The target, a bacterial 3-dehydroquinate dehydratase: MTDSTPPQIVGVIFSAADLKRAVRMRNPPDLFELRLDALVPDLDSVKREIQKLRAPLIITARHPREGGVNQLAPGRRRALLREFLPHAAYVDIELRSGRASAAILKAARAQNIRTIVSFHDFKGTPGAAKLTTIVRTAKSLGADLVKIATTTDTAAQLKTLLDFFEAHRGKMKLAAMGMGRFGRTARLWCARHGSVLNYAHPGTPRVDGQLSVAQWRRALK

The starting binder, a nanobody: QVQLVESGGGLVQAGGSLRLSCAASGFTSSRIIMGWYRQAPGKEREFVAAIIWSSGSTYYADSVKGRFTISRDNAKNTVYLQMNSLKPEDTAVYYCAVDRALFSLTDPRGSYWGQGTQVTVSS

Here is the predicted structure of the unmutated complex.
């Protein structure tokens, strides 16, 4: 694992302004994430500009209960993913959406597009047994990468997340990140210990502890 | 469809240099990543270096930083791996690969791989 690819920085595109900035970047992050749920008001602009993005894409239509915006119905979210899938290096599917997304997962496999199965807990950090079950379930759905984001407001929550990451980081492609009071601490520690995807905010953090692309580059050099 | 042809492997003494080439044909998108992986006998295939075609951004495994340089020639659809200060532990079959996704861990699903070129570094 020591000679695996370095940790990757993901620049999140959450708005038309983010898209405009991303298209003009001469030194783009390792990947861009298109938050299609947030970009619904600007889809015509996205379609016009998407070929100008100079890094591989993660395509995401985030579930409302896991931080998605614009209150999109499941069918709308699936339609957005299906439309943009040909542009993707990765498609992000929430664990809770797994069965309902079977057709998207099949389409991704047919186009050699890799799958991120994601889990978000904005209230705390599940215990080690539940985190292990989450990973096992994600792998059974065919996940190429598992992404886990939990709230780390207490030292105990932080310890639980870091211990879990340490126990699993060598066994799969895993991205782990914290939110809240110890969110930045958790993100930096996990990234330095092999978390494969490290999400950068577009200029204003949406979740406590998020770093910018510049901050990530400084932290990971 | 997509074809990858490696060349430049061979036998070299420790401290020496080799330049690997990978000519690619049949790809239609600039949003690809090309790279080099290697596999020593009895070991897992491991990442060596990659370049994002559209941006020119480069990535290296820690074990080769400072010694290996990946580069590209857009006109020839070719990537190169310049390997300097070679060590016996660099002995492996080197594979060129192309994918839509950045290579993070070895995952042969969906990638196009060359047949490999042997690099042997003698002491």

The site consists largely of target loops and neighbouring strands. On one side, binder Arg31 in CDR1 lies against target Ala55 and Leu57, while binder Ile33 and Ile52 meet target Pro56. On the other, CDR3 covers target Tyr90 and forms salt bridges with target Arg114 and Asp144. Residues are numbered sequentially along each chain, without an antibody scheme.

None of these binders has been made or assayed, and every structure and outcome is a prediction. Each step applies one or more swaps to the parent sequence, the best design up to that point.

## Step 1: Position 101

The swap p.Ala101Met in CDR3 is predicted to be severely damaging and is discarded. Binder Ala101 rests against target Tyr90 and Arg114, whereas the methionine variant cannot be placed reliably on the target. A plausible reading is that the space fits a methyl group but not a long side chain.

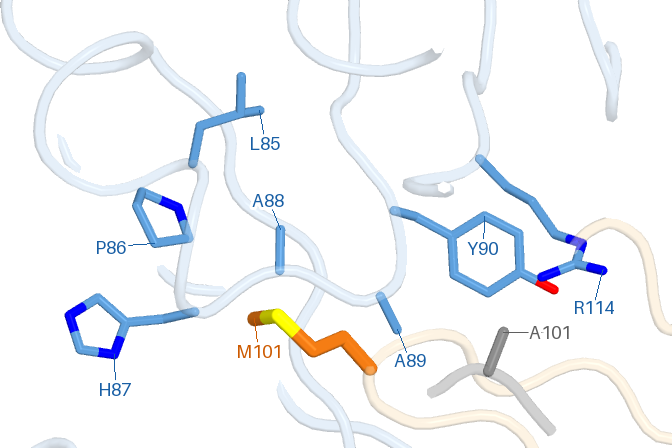
The p.Ala101Met variant is laid onto the earlier pose, with the old side chain in gray, the new in orange, and target residues including Tyr90 and Arg114 in blue. Throughout, dashed lines are the polar contacts of just the one model drawn; the text counts only contacts that most of the models share.

## Step 2: Positions 31 and 101

With p.Arg31Leu and p.Ala101Ser together, the nanobody is predicted to bind far worse, so the parent sequence stands. Leucine cannot reproduce the hydrogen bond from binder Arg31 to the backbone of target Ile50, and serine adds a hydroxyl where alanine meets target Tyr90. No dependable pose emerges, and either swap or both could be responsible.

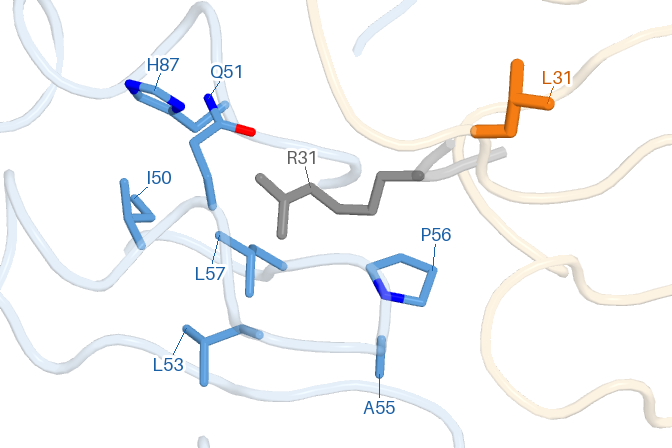
The swap p.Arg31Leu is shown near target Ile50, Ala55 and Leu57.

## Step 3: Position 33

In CDR1, p.Ile33Asp is predicted to be deleterious and is not kept. Binder Ile33 makes a nonpolar contact with the ring of target Pro56. The variant's placement is uncertain, but a carboxylate here would probably have to shed water without finding a compensating partner.

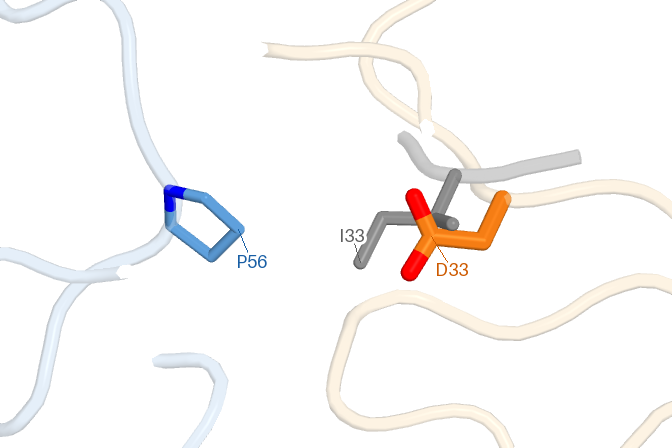
The swap p.Ile33Asp appears beside target Pro56.

## Step 4: Position 54

The CDR2 swap p.Ser54Val is predicted to be advantageous and enters the parent sequence. Valine gives up serine's side-chain hydrogen bond to the backbone of target Arg54, but keeps the bond made by its own backbone and extends its packing from target Arg54 to Ala55. Nonpolar contact seems to be worth more here than the hydroxyl.

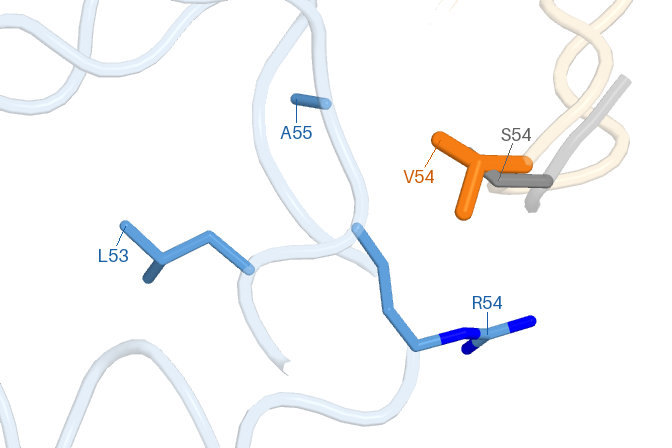
Target Leu53, Arg54 and Ala55 are drawn around p.Ser54Val.

## Step 5: Position 33

The p.Ile33Val variant is expected to be a stronger binder and becomes the parent sequence. One carbon shorter than isoleucine, valine only grazes target Pro56, while binder Phe103 gains contacts with target Thr5, Gln8 and Lys173. A smaller residue that stays nonpolar, unlike the earlier aspartate, may let CDR3 settle more closely.

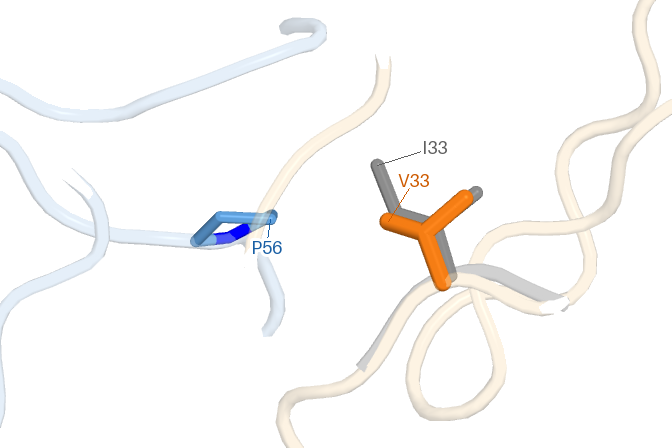
The swap p.Ile33Val is shown with target Pro56.

## Step 6: Position 100

Much worse binding is predicted for p.Arg100Thr, which is dropped. Binder Arg100 in CDR3 donates hydrogen bonds to the backbone of target Pro86, Ala88 and Gln111 and lies along target Ala89 and Ile113. Threonine retains only the Ala89 contact, and binder Arg31 also loses its packing against target Ala55 and Pro56. The short side chain presumably cannot reach the backbone carbonyls.

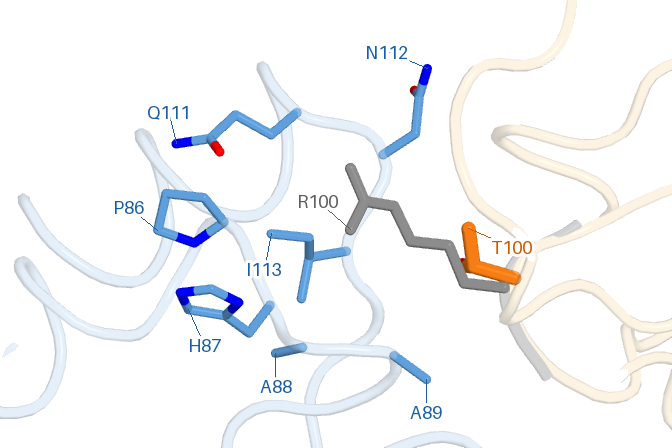
The swap p.Arg100Thr is seen among target Pro86, Ala88, Ala89, Gln111 and Ile113.

## Step 7: Position 103

The swap p.Phe103Trp is predicted to be damaging, and phenylalanine stays. Both rings touch target Thr5, Gln8 and Lys173, but tryptophan exchanges target Val196 for Tyr90 and Leu197. These contacts do not explain the loss, though they show that a larger ring with a broader reach need not help.

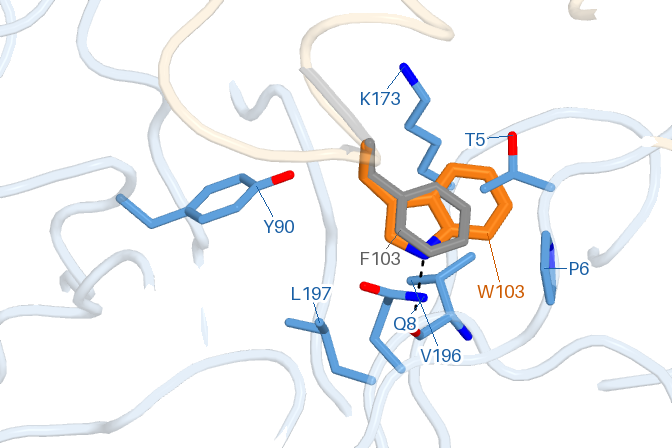
Target Thr5, Gln8, Tyr90, Lys173, Val196 and Leu197 are drawn with p.Phe103Trp.

## Step 8: Position 111

The CDR3 swap p.Ser111Pro is predicted to be beneficial and is carried forward. Neither residue does more than brush the target near its Arg114. Elsewhere, binder Asp107 gains a salt bridge to target Lys173 and binder Val54 renews its contact with target Ala55, while binder Phe103 leaves target Thr5, Gln8 and Lys173. Because proline restricts the backbone, it may act by shaping the loop.

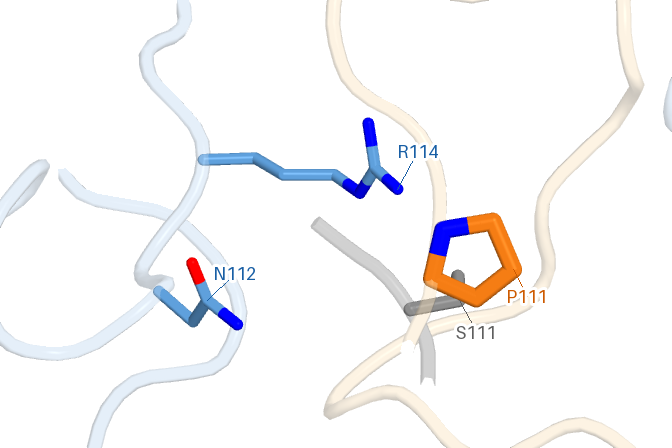
The swap p.Ser111Pro appears near target Asn112 and Arg114.

## Step 9: Position 100

The swap p.Arg100Lys is predicted to be neutral, and the parent sequence is unchanged. Lysine keeps the contact with target Ala89 and the hydrogen bond to the backbone of target Gln111, but loses the bonds to target Pro86 and Ala88. Binder Val54 also loses its backbone bond to target Arg54. Set beside threonine, this suggests that a long, positive side chain is enough.

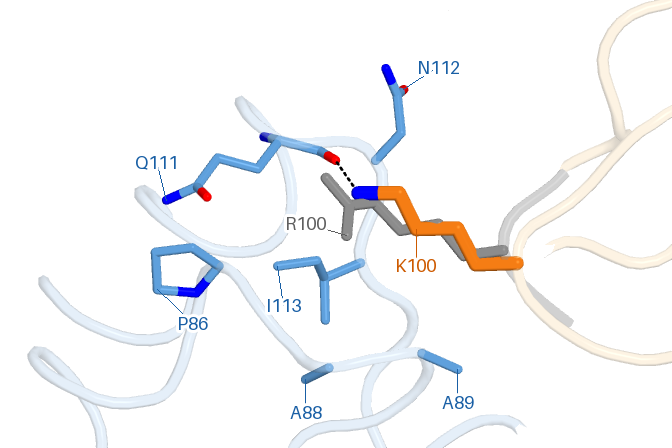
The swap p.Arg100Lys is shown with target Pro86, Ala88, Ala89 and Gln111.

## Step 10: Position 104

With p.Ser104His, the nanobody is expected to be a weaker binder, and the swap is set aside. Serine skims target Asp3, Ser4 and Thr5, whereas histidine hydrogen-bonds to target Tyr90 and presses against target Arg114, Asp144 and Lys173. Binder Asp107 meanwhile loses its salt bridge to target Lys173 and comes near the like-charged target Asp144. The new contacts appear to displace a more useful one.

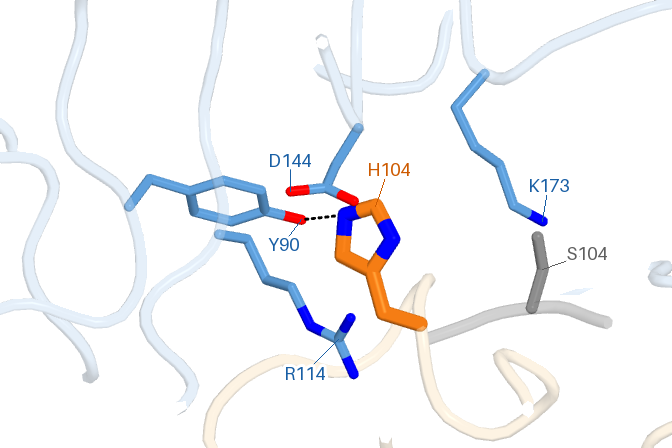
For p.Ser104His, the old binder is laid onto the new pose beside target Tyr90, Arg114, Asp144 and Lys173.

## Step 11: Positions 57 and 100

Combining p.Ser57Asn with p.Arg100Lys is predicted to be highly advantageous, and both join the parent sequence. Binder Ser57 in CDR2 has no consistent partner, but asparagine hydrogen-bonds to target Asp30. Binder Lys100 behaves as in step 9. Binder Tyr59 gains a hydrogen bond to target Gln8, and framework Glu44 and Phe47 now touch target Met1 and Pro6, respectively.

Since lysine alone is predicted to be neutral in the same parent, the longer reach of asparagine is the likelier source of the gain, although the swaps may cooperate.

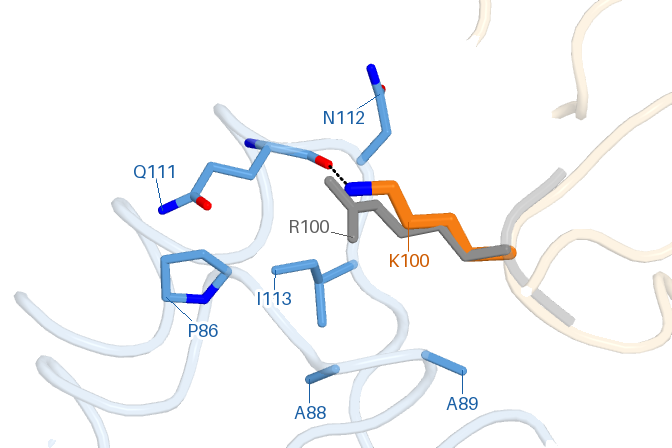
The swap p.Arg100Lys is drawn near target Ala89, Gln111 and Ile113.

## Step 12: Position 54

The reversal p.Val54Ser is predicted to be deleterious, so valine remains. Serine forms hydrogen bonds with target Arg54 and Ala55 but gives up packing against the latter. Contacts also lapse between binder Thr106 and target Thr2, and between binder Tyr112 and target Asn112. As in step 4, valine is favored, perhaps because serine's bonds merely replace ones to water.

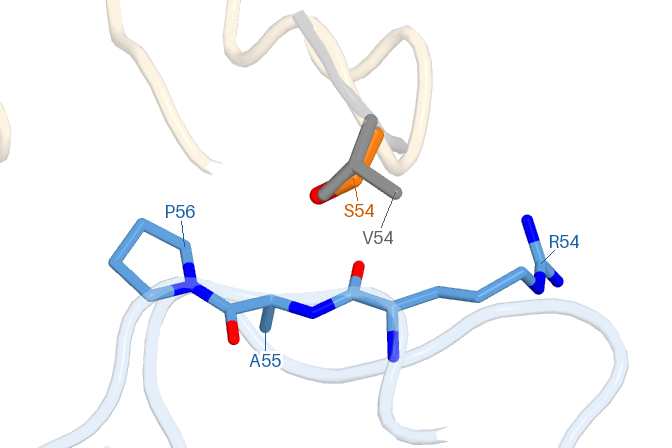
Target Arg54, Ala55 and Pro56 are shown around p.Val54Ser.

## Step 13: Position 106

The p.Thr106Gly variant is predicted to bind worse and is not retained. Binder Thr106 in CDR3 lies against target Met1, Thr2 and Asp3, while glycine makes no lasting contact. The framework contacts with target Met1 and Pro6 disappear too, as does the bond from binder Asn57 to target Asp30. Threonine may help hold the target's N-terminal segment against the nanobody.

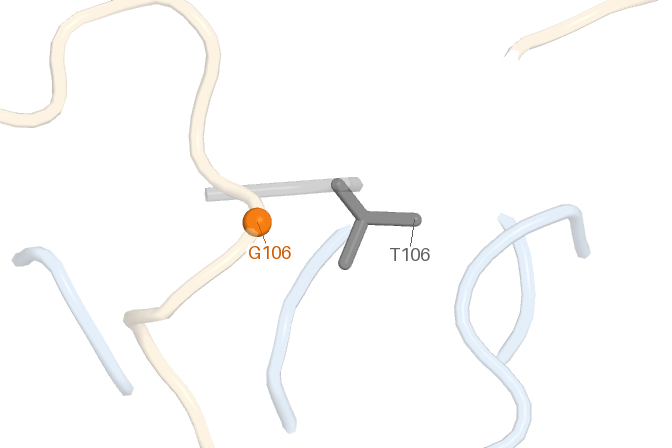
For p.Thr106Gly, the old binder is laid onto the new pose, with no target residue near enough to draw.

## Step 14: Position 107

The swap p.Asp107Gly is predicted to be strongly deleterious and is rejected. Binder Asp107 forms salt bridges with target Arg114 and Lys173, which apparently outweigh its closeness to target Asp144. Glycine loses these, and binder Asn57 and Tyr59 lose hydrogen bonds to target Asp30 and Gln8, respectively. Both the missing charge and a looser loop could contribute.

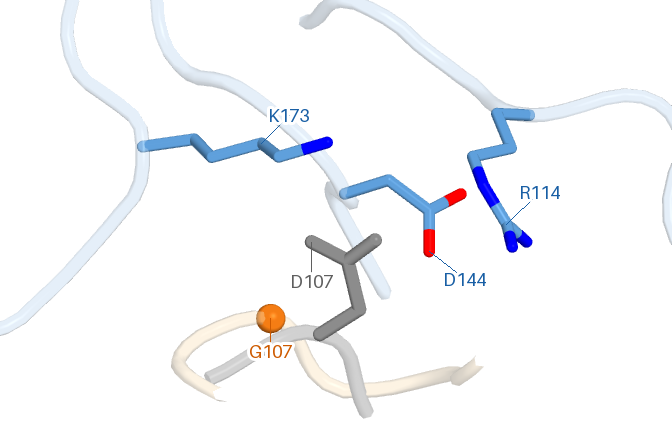
The swap p.Asp107Gly appears with target Arg114, Asp144 and Lys173.

## Step 15: Positions 109 and 110

Carrying p.Arg109Ser and p.Gly110Thr, the nanobody is expected to be a much weaker binder, and neither swap is kept. Although close to the target's own Arg109 and Arg114, binder Arg109 forms a salt bridge with target Asp144 and a hydrogen bond to the backbone of target Ile113. The backbones of binder Arg109 and Gly110 also bond to target Arg114. Serine and threonine make only glancing contact with that arginine. Loss of this network probably explains the result, but the two effects cannot be separated.

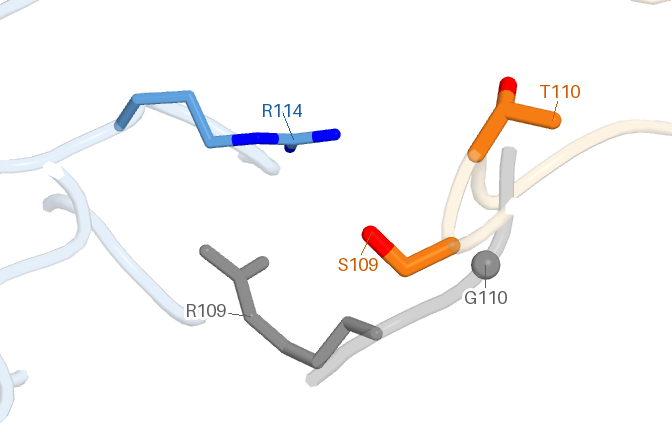
For p.Arg109Ser and p.Gly110Thr, the old binder is laid onto the new pose beside target Arg114.

## Step 16: Positions 31 and 109

The pair p.Arg31Pro and p.Arg109Lys is predicted to be severely damaging, leaving the parent sequence in place. Binder Arg31 hydrogen-bonds to the backbone of target Ile50, Leu53 and Ala55, whereas proline has no donor and finds no steady partner. Binder Lys109 preserves the charge yet loses the salt bridge to target Asp144 and scarcely reaches target Arg114. Both sides of the interface lose contacts, so neither swap can be singled out.

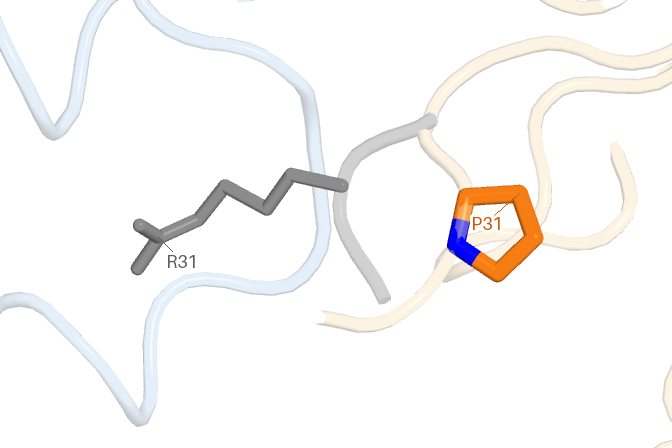
For p.Arg31Pro, the old binder is laid onto the new pose, with no target residue close enough to appear.

## The resulting design

The best design overall: QVQLVESGGGLVQAGGSLRLSCAASGFTSSRIVMGWYRQAPGKEREFVAAIIWVSGNTYYADSVKGRFTISRDNAKNTVYLQMNSLKPEDTAVYYCAVDKALFSLTDPRGPYWGQGTQVTVSS

It carries p.Ile33Val, p.Ser54Val, p.Ser57Asn, p.Arg100Lys and p.Ser111Pro. Its interface is modelled with confidence, and it is predicted to bind far better than the starting nanobody.

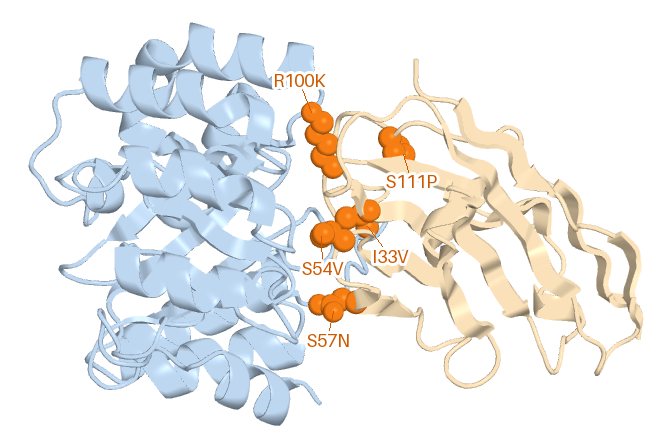
The whole final complex shows the target in pale blue and the binder in pale orange, with side chains that differ from the start as orange spheres.

## What the target favors

The predictions favor long, positive side chains that reach the target's backbone carbonyls: arginine at binder position 31, and lysine or arginine at 100. They also favor binder Asp107 and Arg109 facing the charged patch of target Arg114, Asp144 and Lys173, with binder Gly110 alongside. The evidence for positions 31, 109 and 110 comes only from paired swaps.

Around these anchors, the modelled preference is for valine at binder positions 33 and 54, asparagine at 57 (tried only with Lys100), alanine at 101, threonine at 106 and proline at 111. The predictions argue against aspartate at 33, added bulk at 101, 103 or 104, and cutting back the side chains at 100, 106 or 107. Extra local contacts are no guarantee of better predicted binding, particularly when they cost interactions elsewhere.